The target is a quercetin dioxygenase-like cupin family protein from Burkholderiales.

Target sequence: MQKTTKTLLRTCITLSTGILLGAFGMGALYAQQSGIKRTVLLKHELSVQGRDAVMGHAEIVSGLETGKHTHPGEEMGYVLEGELVLEADGKPARTLKPGDTYFIEAGQTHNAKASGTSPVKVLAVYIVEKDKPFAAPVK

Starting binder: GLSMPEAFAIFAETIKELFETLLRIARRLLEEFERNGEDPEDIQLLRDYIYFLETAQEEFAMYQYDFMI

Here is the predicted structure of the unmutated complex.
Amino acid sequence: MQKTTKTLLRTCITLSTGILLGAFGMGALYAQQSGIKRTVLLKHELSVQGRDAVMGHAEIVSGLETGKHTHPGEEMGYVLEGELVLEADGKPARTLKPGDTYFIEAGQTHNAKASGTSPVKVLAVYIVEKDKPFAAPVK
Amino acid sequence: GLSMPEAFAIFAETIKELFETLLRIARRLLEEFERNGEDPEDIQLLRDYIYFLETAQEEFAMYQYDFMI
């Protein structure tokens, strides 16, 4: 390969990497501004084919909410701190306190609100289809 | 007007398309380089770059689909 072609290859890789790193920076800034902080703690393939287990930690600033959404699989969670109001289609709203658990069925529309004066912290585990969007907003 | 969530959605879709385009080009180049017997260092550079793109694409998608409770 000619010297000019090697230089072009390296330059394109460097520039595209820089653009992608900038995109990650914009994503992180956007996440901070939402008032909801989400961290993936574990992601692992299951022995059940086509499914991943995802464990995450979510922190919701008091007075904010996730918005109605669905997942392509089940969600279960444990409230670590704060008071969470969980709304799920077809079920009465539940007020959850530290130590309480919940389960959301695959495709079930739900919303979580931080209702107390303290931030809500939740540990959640999702069992989701591998190649589908993790969450889908619902109006 | 365009809200911040709407602007980010457009940006995120643009970045997603960029990942897909870069992967398509890089994979095609790798196939051509392997067929033509190009410099092994350049072939390995393309393989490493494709691995980076695939990994970064998955990680960037997390900002688009927040882990919602």

All structures and binding effects described here are computed, not measured.

## Step 1: F11A

The replacement F11A, in the binder's first helix, weakens predicted binding. F11 rests against target A23 and M26, and the alanine variant cannot be placed reliably on the target. Removing the ring probably leaves this nonpolar patch uncovered. The starting binder remains the template, the best design so far, on which the next step builds.

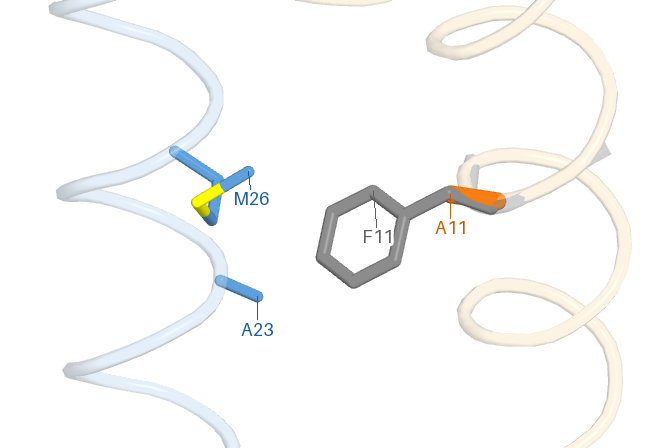
F11A overlaid on the template's pose near target A23 and M26, with the old side chain gray, the new one orange and target residues blue. Here and below, any dashes link polar atoms that lie close in one sampled model; the discussion ignores those that don't recur across predictions.

## Step 2: D66A

With D66A, in the second helix, the modelled interaction gets stronger. The aspartate's salt bridge to target R38 gives way to a backbone hydrogen bond with the same residue. Binder Y65 and M68 gain contacts with target V54 and F134, respectively, although binder I69 loses a hydrogen bond to target H110. Better seating of the neighbors may outweigh the lost charge pair. A66 enters the template.

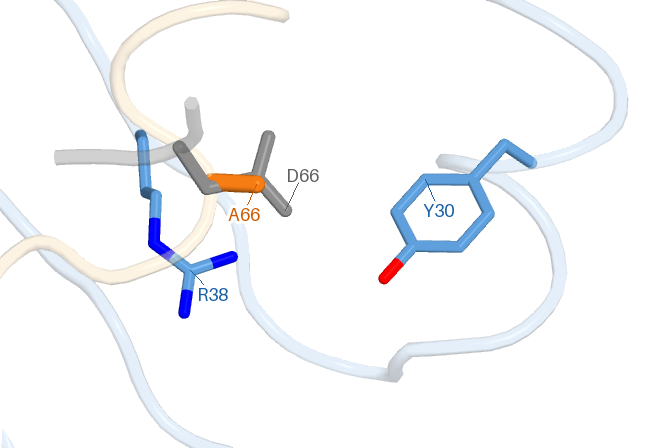
D66A beside target Y30 and R38.

## Step 3: A66L

At the same position, A66L is computed to be favorable. Leucine keeps the backbone bond to target R38 and reaches target Y30 and A31, plausibly burying surface that alanine is too short to cover. Binder Y63 also gains a hydrogen bond to the backbone of target F24. L66 is carried forward.

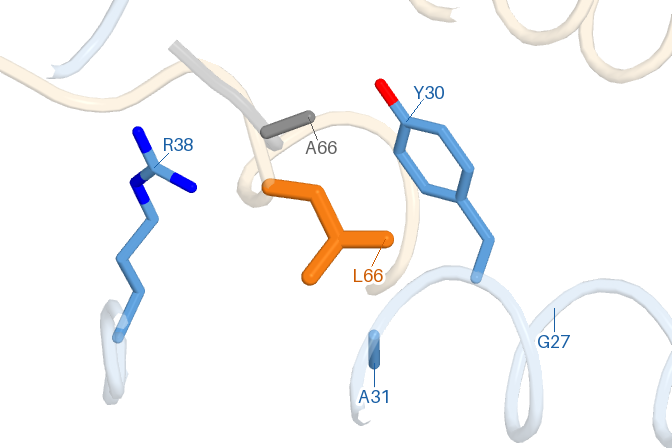
A66L among target G27, Y30, A31 and R38.

## Step 4: F11W

F11W makes predicted binding much weaker. Where phenylalanine lies against target A23 and M26, tryptophan yields no trustworthy arrangement of the complex. Since alanine also does worse, this site seems to need a side chain of about phenylalanine's size. The template keeps F11.

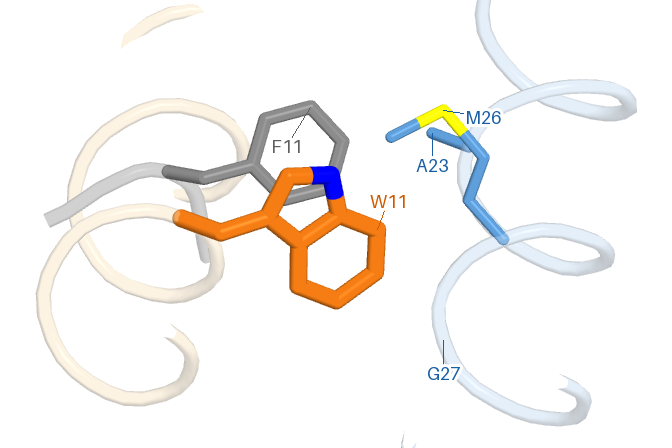
F11W near target A23, M26 and G27.

## Step 5: L66Y

The L66Y variant is inferior by the score. Tyrosine touches target Y30, S34 and R38, but gives up leucine's contact with A31 and the backbone bond to R38. The rigid ring may be too bulky to settle in the same way, and L66 stays.

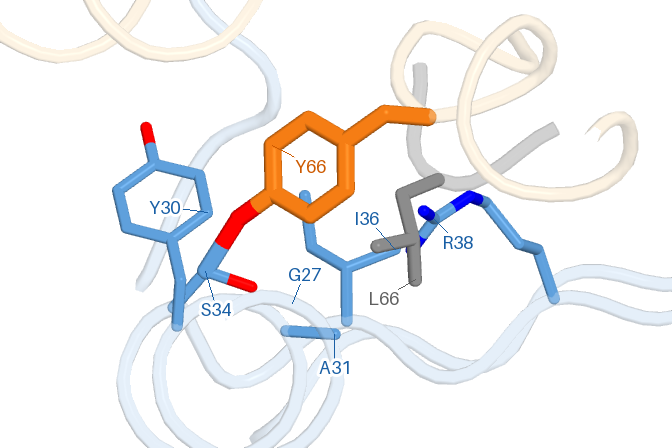
L66Y with target Y30, A31, S34 and R38.

## Step 6: F8L

After F8L, in the first helix, the modelled interaction gets much weaker. F8 covers target G27 and Y30, whereas leucine reaches only Y30, and binder F11 shifts from target M26 toward G27. Glycine leaves a shallow hollow on a helix, which a flat ring probably fills better. F8 is retained.

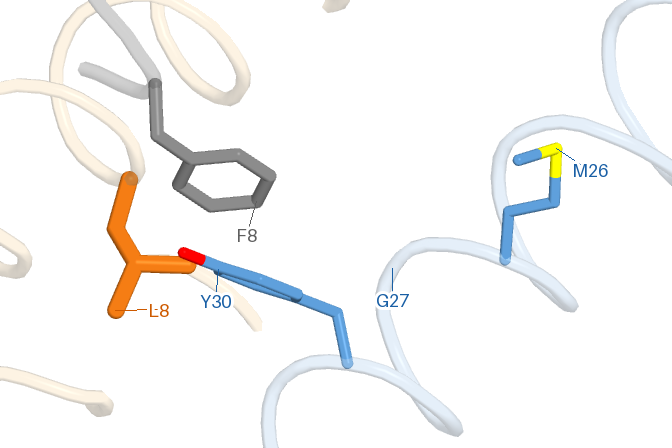
F8L facing target M26, G27 and Y30.

## Step 7: L45F, Y65I and I69T

Together, L45F, Y65I and I69T are computed to be highly unfavorable. In the template, binder L45 meets target R10 and I13; binder Y65 lies on target V40, V54 and F134 and hydrogen-bonds to K43; and the binder's terminal I69 nestles against target A58, T66 and V122. The variant has no dependable pose, and the loss cannot be assigned to one replacement. None is kept.

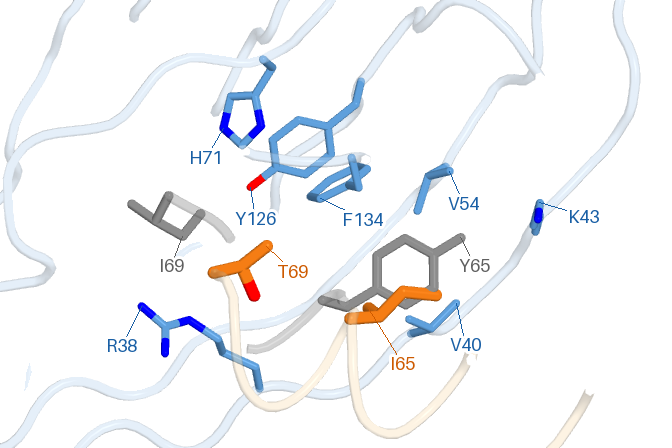
I69T and Y65I overlaid on the template's pose, near target V40, K43, V54, Y126 and F134.

## Step 8: A9I, F19Y and I69Q

Predicted binding is far weaker with A9I, F19Y and I69Q, so the template stands. Binder A9 ordinarily touches target P137, and binder F19 touches target L20. The replacements add bulk at the first site and polarity at the second and at the binder's tail. Any of these could disturb nonpolar packing, but the modelled complex is too uncertain to say which.

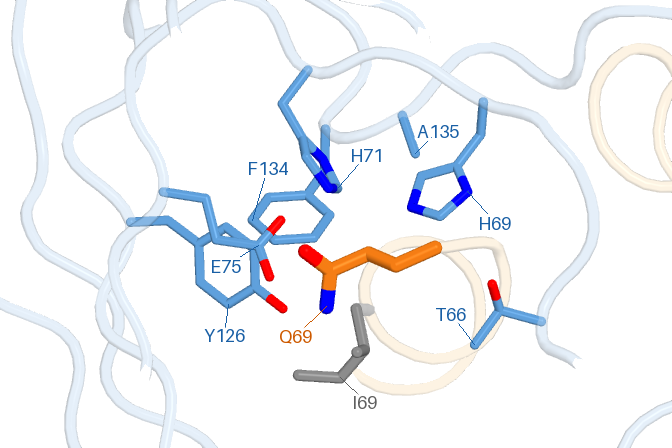
I69Q superimposed on the template's pose, near target T66, H69, H71 and Y126.

## Step 9: L22M, Y63N and I69T

The combination of L22M, Y63N and I69T is far inferior by the score and is dropped. Binder L22 contacts target S16, while binder Y63 spans target F24, G27 and A28. Asparagine is unlikely to cover as much, and threonine makes the tail less hydrophobic. With no reliable placement of the variant, both explanations remain conjecture.

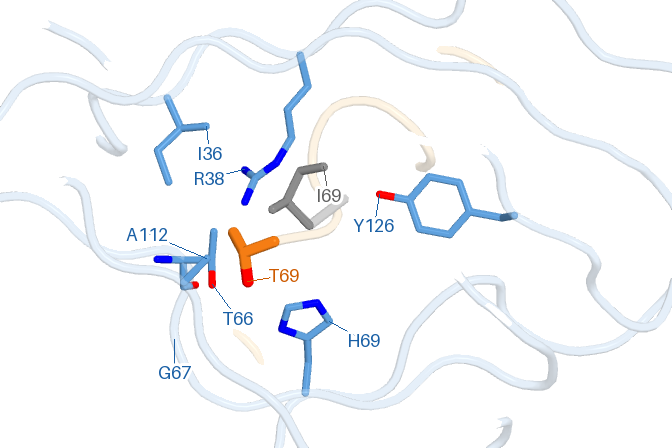
I69T laid onto the template's pose, near target T66, H69, A112 and Y126.

## Step 10: E38I, F60Y and M62D

With E38I, F60Y and M62D, the modelled interaction gets much weaker, and no convincing pose emerges. Binder E38, in the connecting loop, only grazes target M1, but binder F60 sits on target A23 and F24, and binder M62 on target V40. Putting a hydroxyl or a charge against these nonpolar surfaces may be costly, though neither is tested alone. The template is unchanged.

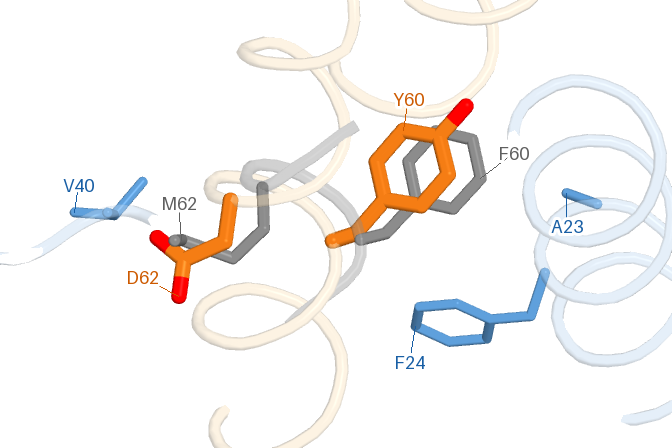
F60Y and M62D with target A23, F24 and V40.

## Step 11: Y63F

Y63F, in the second helix, is computed to be unfavorable. The ring still covers target F24, G27 and A28, but the hydrogen bonds to the backbone of F24 and A28 disappear. Because only the hydroxyl is removed, these bonds appear to help hold the helices together. Y63 stays.

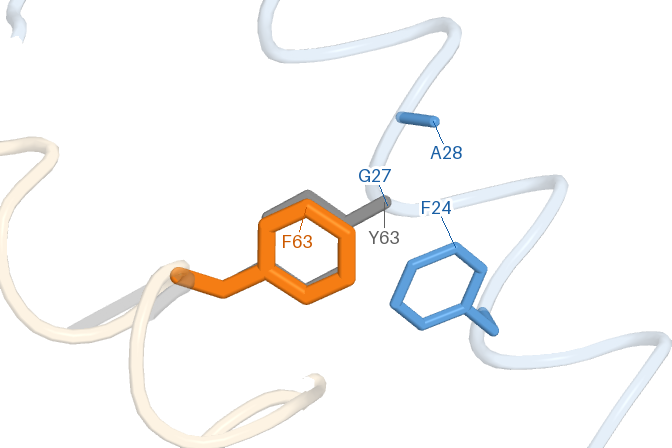
Y63F against target F24, G27 and A28.

## Step 12: E13Y

Predicted binding is much weaker after E13Y, in the first helix. Glutamate merely brushes target P133, while tyrosine contacts target D131, K132 and P133 and hydrogen-bonds to the D131 backbone. However, binder G1 and E6 lose target K139, and binder A9 loses target P137. The new contacts may come at the price of displacing the target's tail. The template keeps E13.

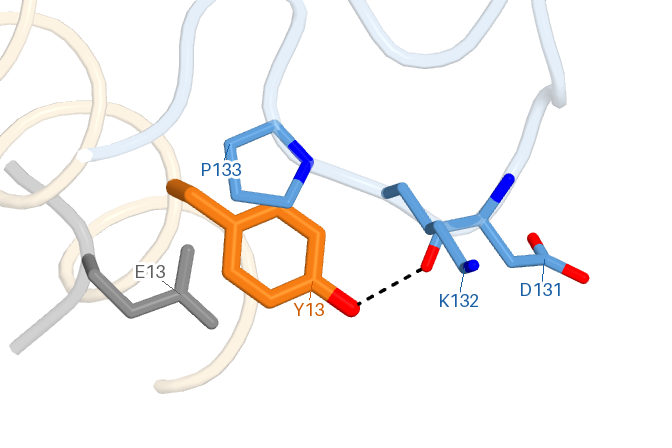
E13Y beside target D131, K132 and P133.

## Step 13: E38W

The loop replacement E38W leaves predicted binding about the same. Glutamate's marginal contact with target M1 becomes packing against target Q2 and T5, while binder Y65 loses its hydrogen bond to target K43. Extra contact at this edge seems to bring little net benefit, and W38 is not adopted.

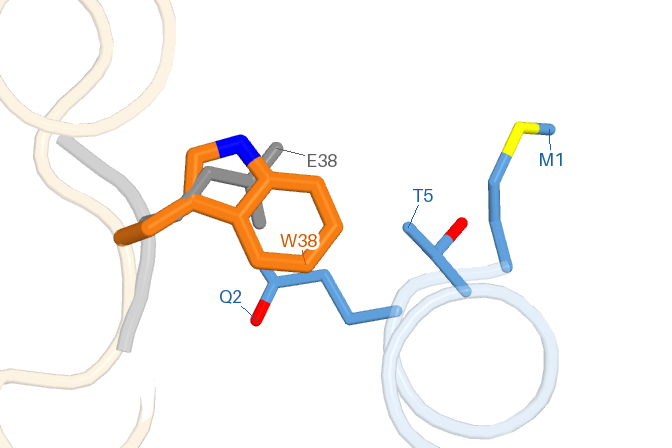
E38W near target M1, Q2 and T5.

## Step 14: P5D, D42A and F60L

The variant carrying P5D, D42A and F60L is far inferior by the score. Binder D5 adds a hydrogen bond to target Y30, but binder A42 cannot make aspartate's salt bridges to target K6 and R10. Binder L60 keeps target F24 while trading A23 for L20. The lost charge pairs are a plausible cause, despite a new one between binder E41 and target K6, but the effects are not separated. The set is discarded.

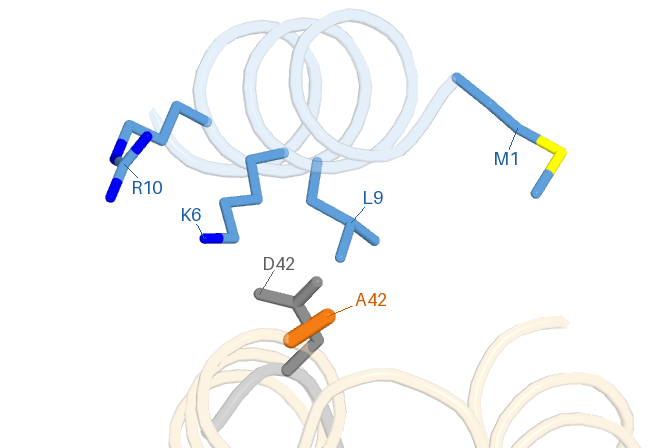
D42A with target M1, K6, L9 and R10.

## Step 15: A12L, Q64E and L66E

With A12L, Q64E and L66E, the modelled interaction gets much stronger. Binder position 12 has no consistent target contact before or after, and binder E64 preserves glutamine's packing on target F134 and hydrogen bond to its backbone. Binder E66 gives up target Y30, keeps A31 and the backbone bond to R38, and adds a salt bridge to R38.

Being longer than the original aspartate, glutamate may be able to pair with the arginine while leaving the backbone well seated. The other two replacements may also contribute, and all three enter the template.

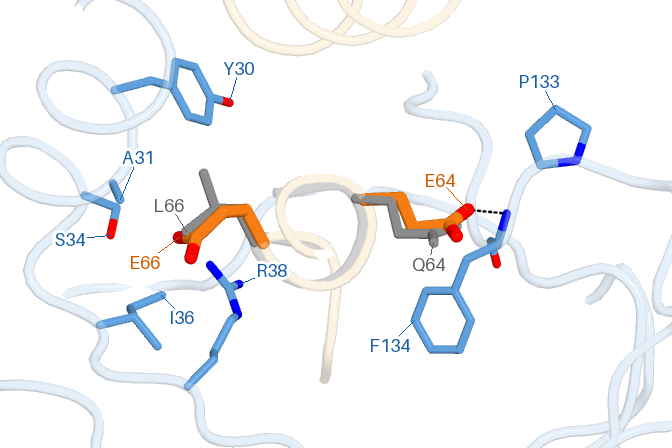
L66E and Q64E with target Y30, A31, R38 and F134.

## Step 16: F33M, E64I and E66T

F33M, E64I and E66T are jointly computed to be strongly unfavorable. They alter binder F33, which lies against target M1 and L9, and remove the carboxylates that engage target R38 and the backbone of F134. Losing those polar links could explain the result, but the variant's position is unresolved and no replacement is isolated. None is retained.

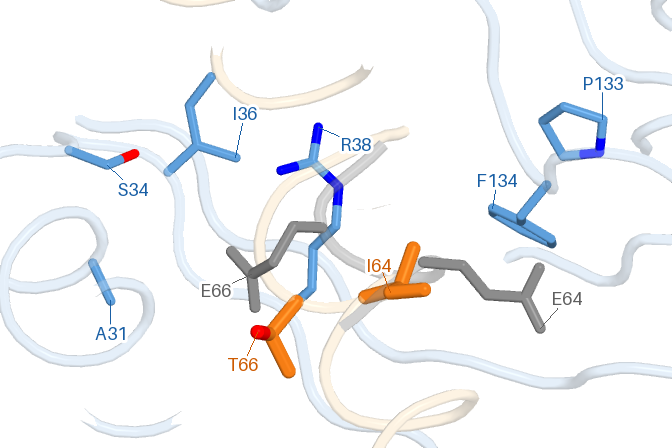
E66T and E64I near target A31, R38 and F134.

## What the target wants

The best design comes from step 15. It differs from the start by A12L, Q64E and D66E, and its predicted binding is much stronger.

Final binder: GLSMPEAFAIFLETIKELFETLLRIARRLLEEFERNGEDPEDIQLLRDYIYFLETAQEEFAMYEYEFMI

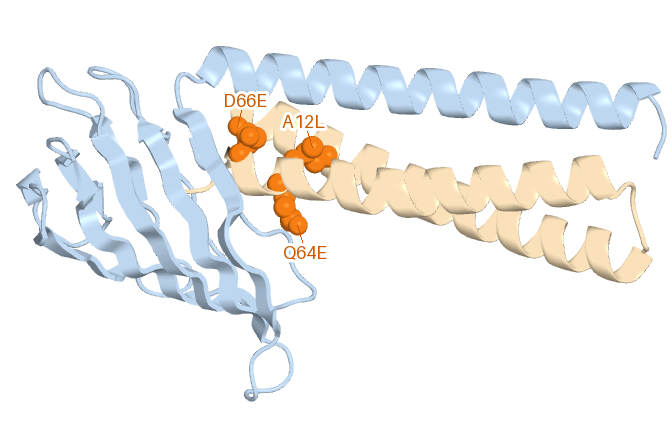
The whole final complex, with the target pale blue, the binder pale orange and side chains that differ from the start as orange spheres.

The predictions favor closely fitting aromatic residues along the target helix from A23 to Y30: phenylalanine at binder positions 8 and 11, and tyrosine, with its hydroxyl, at 63. At binder position 66, they favor a residue that reaches target A31 while allowing the backbone bond to target R38. Leucine does both, and glutamate, tested alongside binder L12 and E64, adds a salt bridge.

Less directly, the combined steps support keeping binder D42 opposite target K6 and R10, nonpolar side chains at binder positions 19, 45, 60, 62 and 69, and tyrosine at 65. The predictions argue against shrinking binder F8 or F11, enlarging F11, or placing tyrosine at binder position 13 or 66, where new contacts come with the loss of existing ones.